Scientist: The target is ATP synthase subunit delta, mitochondrial, from Agaricomycetes, possibly just one domain of it.

Target sequence: MSGARRGYAAAAEKLKLSLVLPHQALFTSADVVQVNISAATGDMGILAEHVPSIEPLRPGVVEVIEATGEAPKKFFVSGGFATVHPNNLLTINAVEAAPLEDIAPEAVRANLAEAEKVLAGNGSEADKMEAEIESEVYTAIQFALQK

Starting binder: NKELKKIFKIYKKQFLSAKKVFPKPLDDNEKKKKKKAYENVEEFVKKNGIFEKIENELAKKLLFIQIDVAKLVYISDLDEDEIDKKAEKELDKF

Every structure and outcome here is a model's prediction, not a laboratory measurement.

What happens with A18Q, V41A and A59V in the binder? A18, in helix 1, rests against target S78, while V41 and A59 have no lasting contacts.

Colleague: Predicted binding is about the same, so the baseline stays. Q18 hydrogen-bonds to target S78, A41 meets P22, and V59 reaches target I54 and F81. Binder F15 and F22 lose some packing, which may offset these gains.

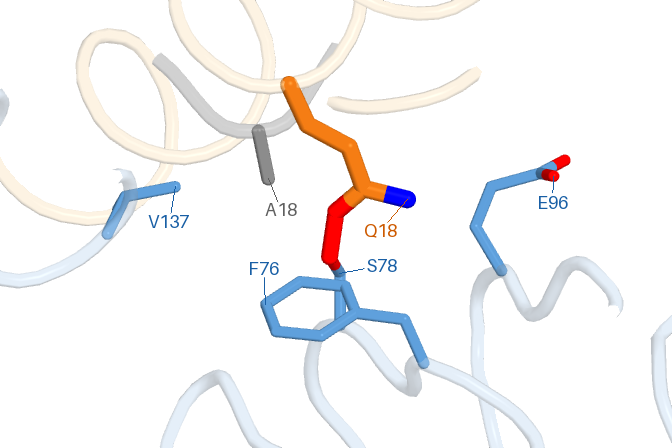
A18Q beside target F76, S78 and E96, with the old side chain gray, the new one orange and target residues blue. Each close-up shows one of several predicted models, with close polar atoms joined by dashes; the text goes by what most predictions agree on, which may be fewer bonds.

Scientist: What about F15Q, A59S and Q66R? F15 covers target S78 and G79, A59 makes no regular contact, and Q66, in helix 4, hydrogen-bonds to the backbone of target G80.

Colleague: The calculation shows no real preference, and the baseline stands. Q15 hydrogen-bonds to target S78, R66 moves to P56 and F81, and S59 finds no partner. Both lost interactions appear replaceable.

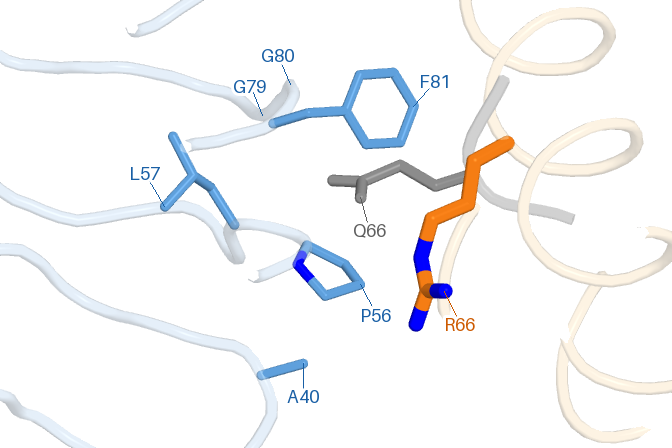
Q66R near target P56, G80 and F81.

Scientist: And E30W, Y38V and E80Q? Y38, in helix 2, lies against target P22 and V95 and hydrogen-bonds to the V95 backbone. E30 is free of the target, and E80 sits near the like-charged target E130.

Colleague: This variant is far less likely to bind, by the model, which cannot place it reliably. Valine has neither tyrosine's reach nor its hydroxyl, a plausible cost, though the other substitutions could contribute.

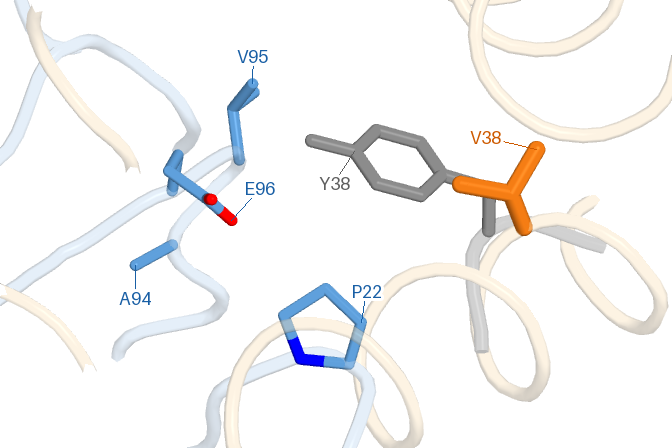
Y38V laid onto the earlier pose, near target P22, V95 and E96.

Scientist: Consider V21G, V41M and Y74L. V21, in helix 1, nestles among target I103, A107, V108 and Y138. V41 has no stable partner, and Y74, in helix 4, touches target V95 and E96.

Colleague: They are predicted to weaken binding. The binder docks differently, with G21 grazing target P52 and P86, M41 on P56 and F81, and L74 on target I54. Glycine cannot fill valine's hydrophobic pocket, which may release the original pose.

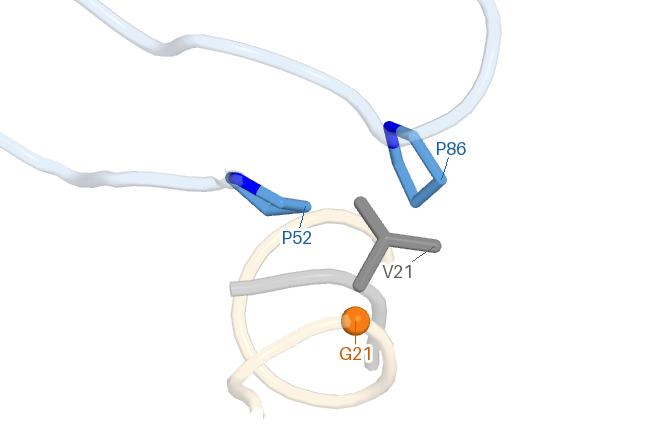
V21G near target P52 and P86, with the old binder laid onto the new pose.

Scientist: How do A37P, F44M and L62N fare? A37 contacts target P22, F44 has no consistent contact, and L62 brushes target P56.

Colleague: The calculation disfavors them. The pose shifts: P37 only skims target P22, M44 meets V20 and A25, and N62 lies against F81. Proline may distort helix 2, and asparagine is a poor match for an aromatic surface.

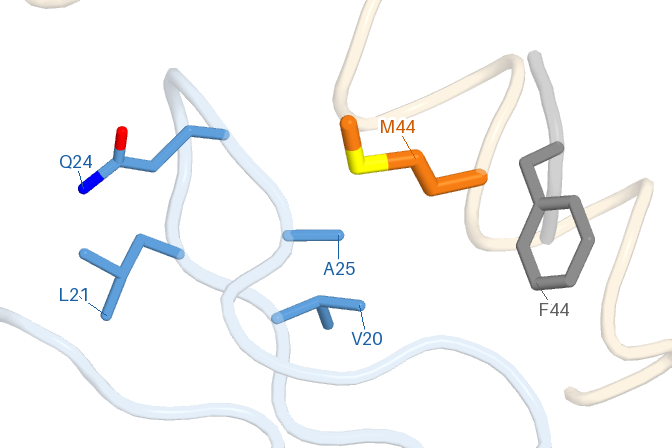
F44M near target V20 and A25, with the old binder laid onto the new pose.

Scientist: Take Q14M, F15E and F22K. Q14 touches target P59 and V137, and F15 covers S78 and G79. F22, in the loop after helix 1, spans target F76, S78 and E96 through A98.

Colleague: They are predicted to impair binding severely. M14 keeps the old contacts, E15 hydrogen-bonds to target S78 and touches V95, and K22 forms a salt bridge with E96. One exposed ion pair probably cannot replace the ring's broad packing.

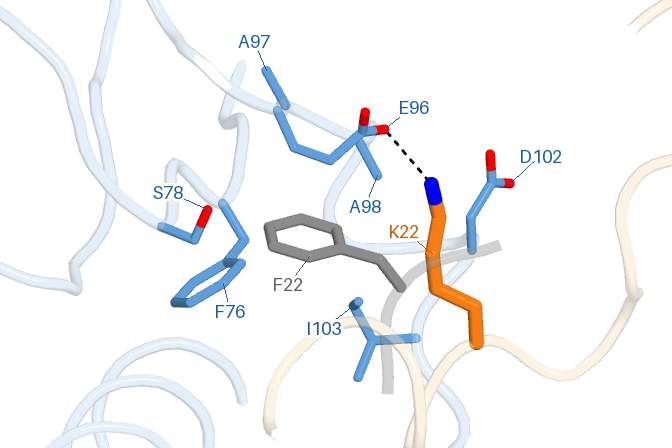
F22K near target F76, S78, E96 and A98.

Scientist: What of S17M, F22H and P23H? S17 fits against target E134, V137 and Y138, with a backbone hydrogen bond to Y138. F22 spans the same patch as before, and P23 touches target A98.

Colleague: The variant is far inferior by the score, with no dependable docking. Methionine may crowd serine's space, while the histidines make the loop more polar and remove proline's rigidity.

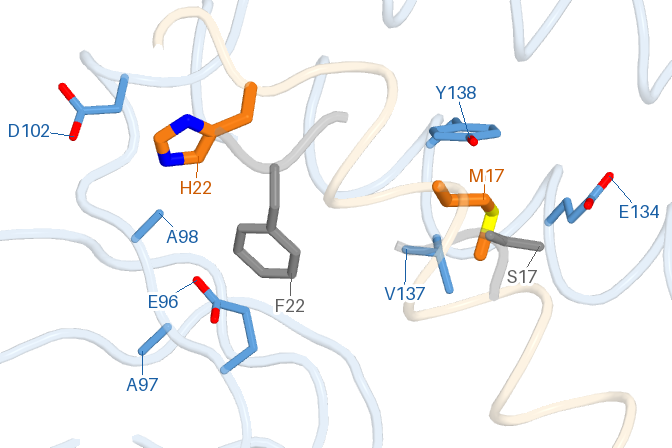
F22H and S17M near target E96, A98, V137 and Y138.

Scientist: Suppose we have F15A, Q66L and Y74K. F15 covers target S78 and G79, Q66 hydrogen-bonds to the G80 backbone, and Y74 rests on V95 and E96.

Colleague: That is predicted to strengthen binding, and it becomes the baseline. The pose shifts: L66 settles against target N93, A94 and V95, K74 forms a salt bridge with E96, and A15 grazes V95 and E96. Binder Y11 gains a hydrogen bond to the target G80 backbone. Nonpolar packing and a matched charge plausibly help, and alanine may make room, but no substitution can be credited alone.

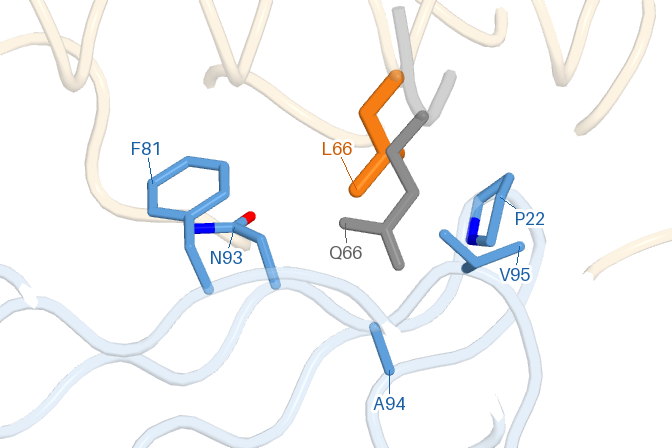
Q66L near target N93, A94 and V95, with the old binder laid onto the new pose.

Scientist: From there, what about Q14L, G49D and I54V? Q14 now hydrogen-bonds to the backbone of target S78. In a binder loop, G49 has no partner and I54 brushes target H85.

Colleague: They are strongly disfavored by the calculation. L14 touches target P59, S78 and I133, but its side chain cannot hydrogen-bond. D49 and V54 make no lasting contact, and binder K53 loses target H85 and L89. The missing bond or an altered loop could be responsible.

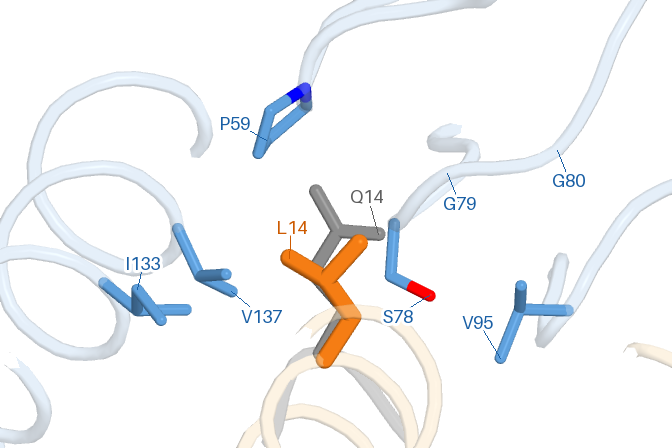
Q14L near target P59, S78 and I133.

Scientist: And K13Q, K34I and V41T? K13 lies along target E130 and I133 and forms a salt bridge with E134. K34 touches target H23, and V41 touches P22.

Colleague: This variant is more likely to bind, by the model, and takes over as the baseline. Q13 retains target E130 and I133 without the salt bridge, T41 loses its contact, and I34 covers both P22 and H23. Binder L26, E30 and K33 also gather around H23, while A37 and Y38 let go. A closer fit around this target loop may explain the gain.

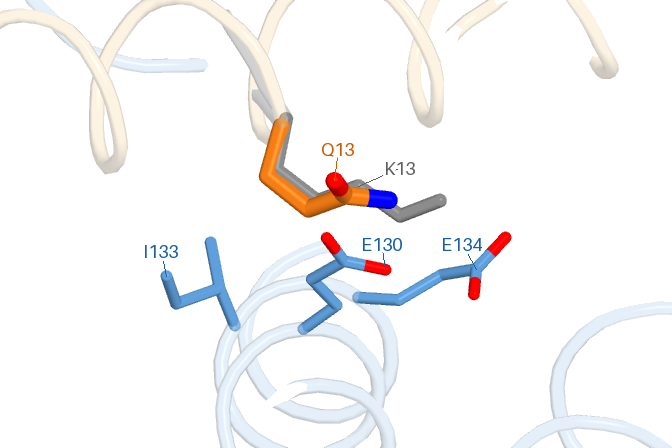
K13Q near target E130, I133 and E134.

Scientist: How about I10W, K12N and V21L, all in helix 1? I10 skims target I133, and K12 pairs with E130. V21 fills its pocket and makes a backbone hydrogen bond to target A104.

Colleague: The model finds binding much less likely and gives no trustworthy pose. A salt bridge is sacrificed, and the larger residues may not fit. Together with the glycine variant, this hints that the pocket suits valine's size.

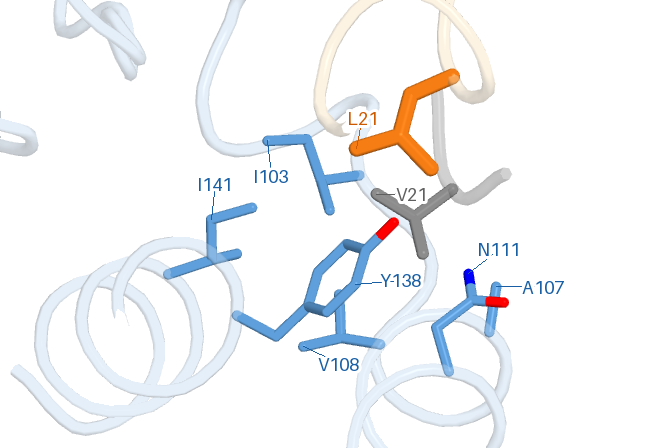
V21L near target I103, A107, V108 and Y138.

Scientist: What follows from L26Y, L62I and E80Q? L26 touches target H23, L62 touches F81, and E80 has no regular contact.

Colleague: The result is inferior by the score. I62 keeps target F81 and Q80 stays free, but Y26 loses H23, as do binder E30 and K33. Binder Y11 also loses its hydrogen bond. Tyrosine may be too bulky for the arrangement around H23.

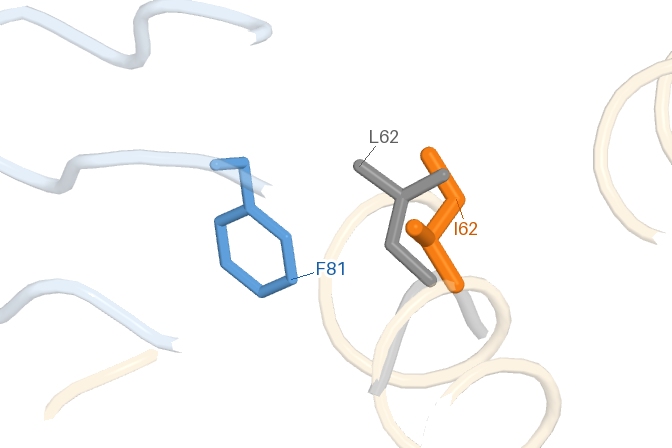
L62I beside target F81.

Scientist: Consider I34K, L63K and K74N. I34 covers target P22 and H23, and L63 contacts N93. K74 touches target H23, hydrogen-bonds to the V95 backbone and pairs with E96.

Colleague: These are predicted to weaken binding greatly. K34 only brushes target H23, K63 grazes F81 and N93, and N74 offers E96 just a hydrogen bond. The cluster around H23 comes apart, so lost packing and lost charge pairing may both matter.

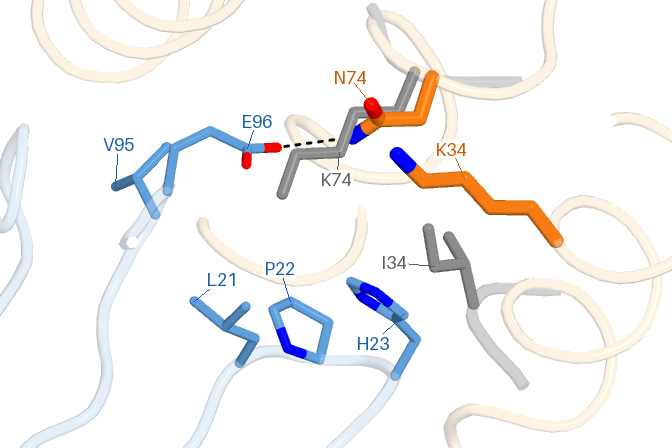
K74N and I34K near target P22, H23, V95 and E96.

Scientist: What about F22N, P23F and I67F? F22 now rests on target E96, A98 and I103, binder P23 has no stable contact, and I67 touches target P22.

Colleague: The calculation heavily disfavors them, and the binder adopts another pose. N22 and F67 have no lasting partners, while F23 meets target L21, Q24 and L26. A ring one position along apparently does not replace F22, and phenylalanine at 67 may crowd helix 4.

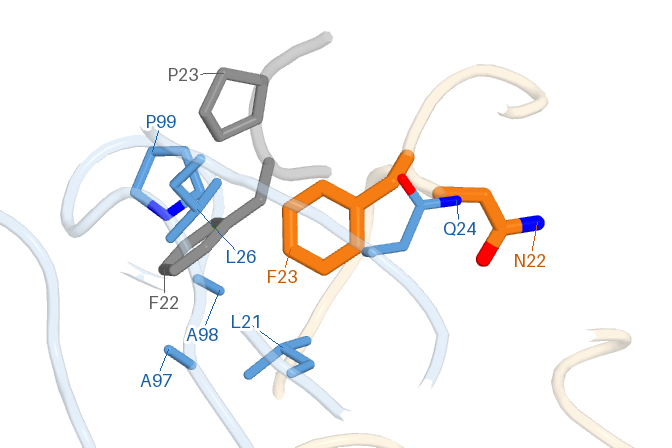
P23F and F22N near target L21, Q24 and A98, with the old binder laid onto the new pose.

Scientist: And S17F, F22H and N48T? S17 sits against target E134, V137 and Y138, F22 against E96, A98 and I103, and N48 brushes V20.

Colleague: They are predicted to impair binding sharply. F17 spreads across target F76, S78, E96, A98, V137 and I141 but loses the bond to Y138. H22 turns to target D102, and T48 has no contact. The new ring seems to take over F22's patch at the expense of the original fit. Both substitutions at 17 come with F22H, so their own cost is uncertain.

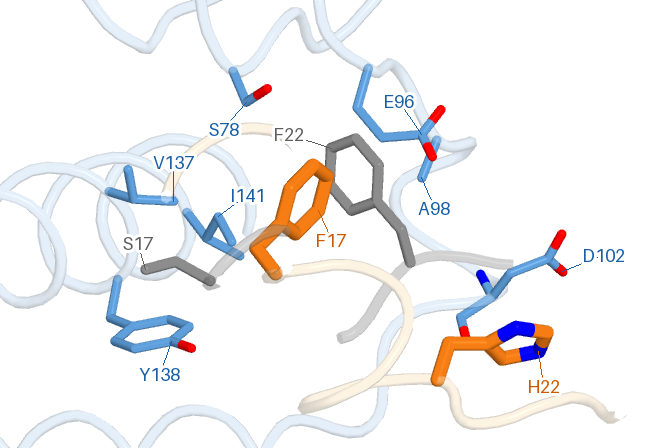
S17F and F22H near target E96, A98, D102 and V137.

Scientist: Take K9I, I10F and K20H. K9 and I10 both skim target I133, while K20 touches N111 and forms a salt bridge with E134.

Colleague: The variant is far inferior by the score and cannot be placed with confidence. Mostly neutral histidine is a poor substitute in a salt bridge, and this second aromatic residue at 10 may also fit badly.

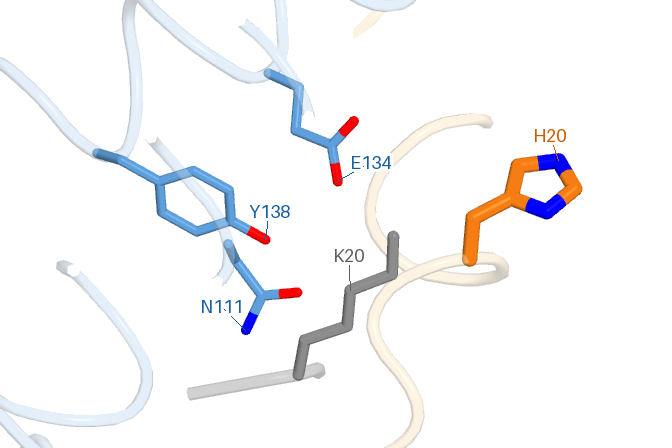
K20H laid onto the earlier pose, near target N111, E134 and Y138.

Scientist: How do K12N, L62Y and D84E compare? K12 pairs with target E130, L62 touches F81, and D84 lies near the like-charged E130.

Colleague: They are much less likely to bind, by the model, and the placement is uncertain. K12N again removes a favorable charge while an acid remains nearby, and tyrosine may crowd target F81.

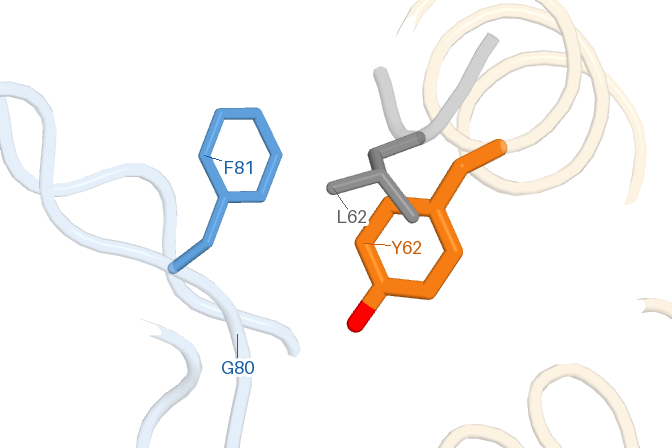
L62Y laid onto the earlier pose, near target G80 and F81.

Scientist: What about L63Y, A70L and E80Y? In helix 4, L63 contacts target N93 and A70 contacts P22. E80 has no partner.

Colleague: The calculation strongly disfavors them, and no reliable pose emerges. All three add bulk, and the larger residues at 63 and 70 may push helix 4 off the target.

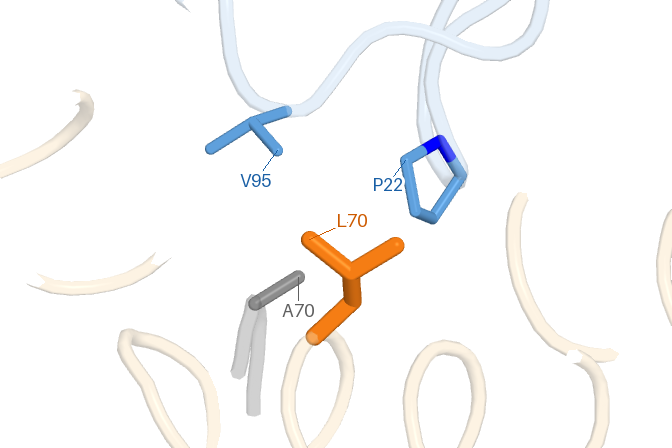
A70L laid onto the earlier pose, near target P22 and V95.

Scientist: Which design comes out best overall?

Colleague: The one carrying F15A, Q66L and Y74K plus K13Q, K34I and V41T. It is predicted to bind far better than the start, with a confidently modelled interface.

Its sequence is: NKELKKIFKIYKQQALSAKKVFPKPLDDNEKKKIKKAYENTEEFVKKNGIFEKIENELAKKLLFILIDVAKLVKISDLDEDEIDKKAEKELDKF

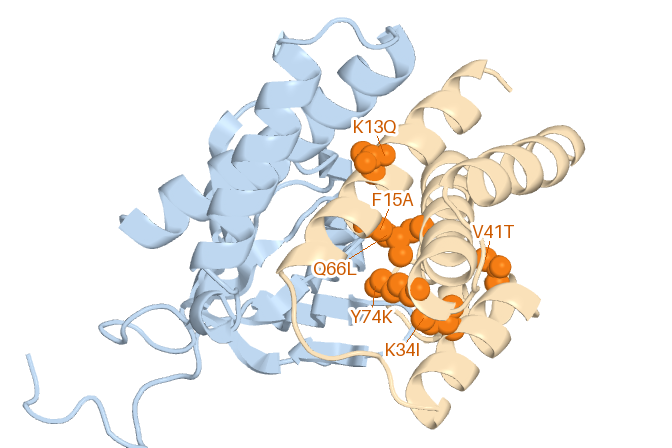
The final complex, with the target pale blue, the binder pale orange and side chains that differ from the start as orange spheres.

Scientist: So what does this target want from a binder?

Colleague: The substitutions come in groups, so individual roles are inferences. Along helix 1 and its following loop, the predictions favor valine at 21 in the target's hydrophobic pocket, phenylalanine at 22 over target A98 and I103, and small serine at 17. They favor Y11 and Q14 hydrogen-bonding to the target backbone at G80 and S78, and lysines at 12 and 20 facing target E130 and E134.

Elsewhere they favor aliphatic packing: binder L26 and I34 around target H23, L62 against F81, L63 and L66 around N93, and I67 and A70 against P22. Binder K74 supplies a positive charge for target E96.

They disfavor variants with polar replacements for F22, extra bulk at 10, 17, 21, 63 or 70, or loss of the lysines at 12, 20 and 74. New contacts alone do not ensure better predicted binding, particularly when they displace these anchors.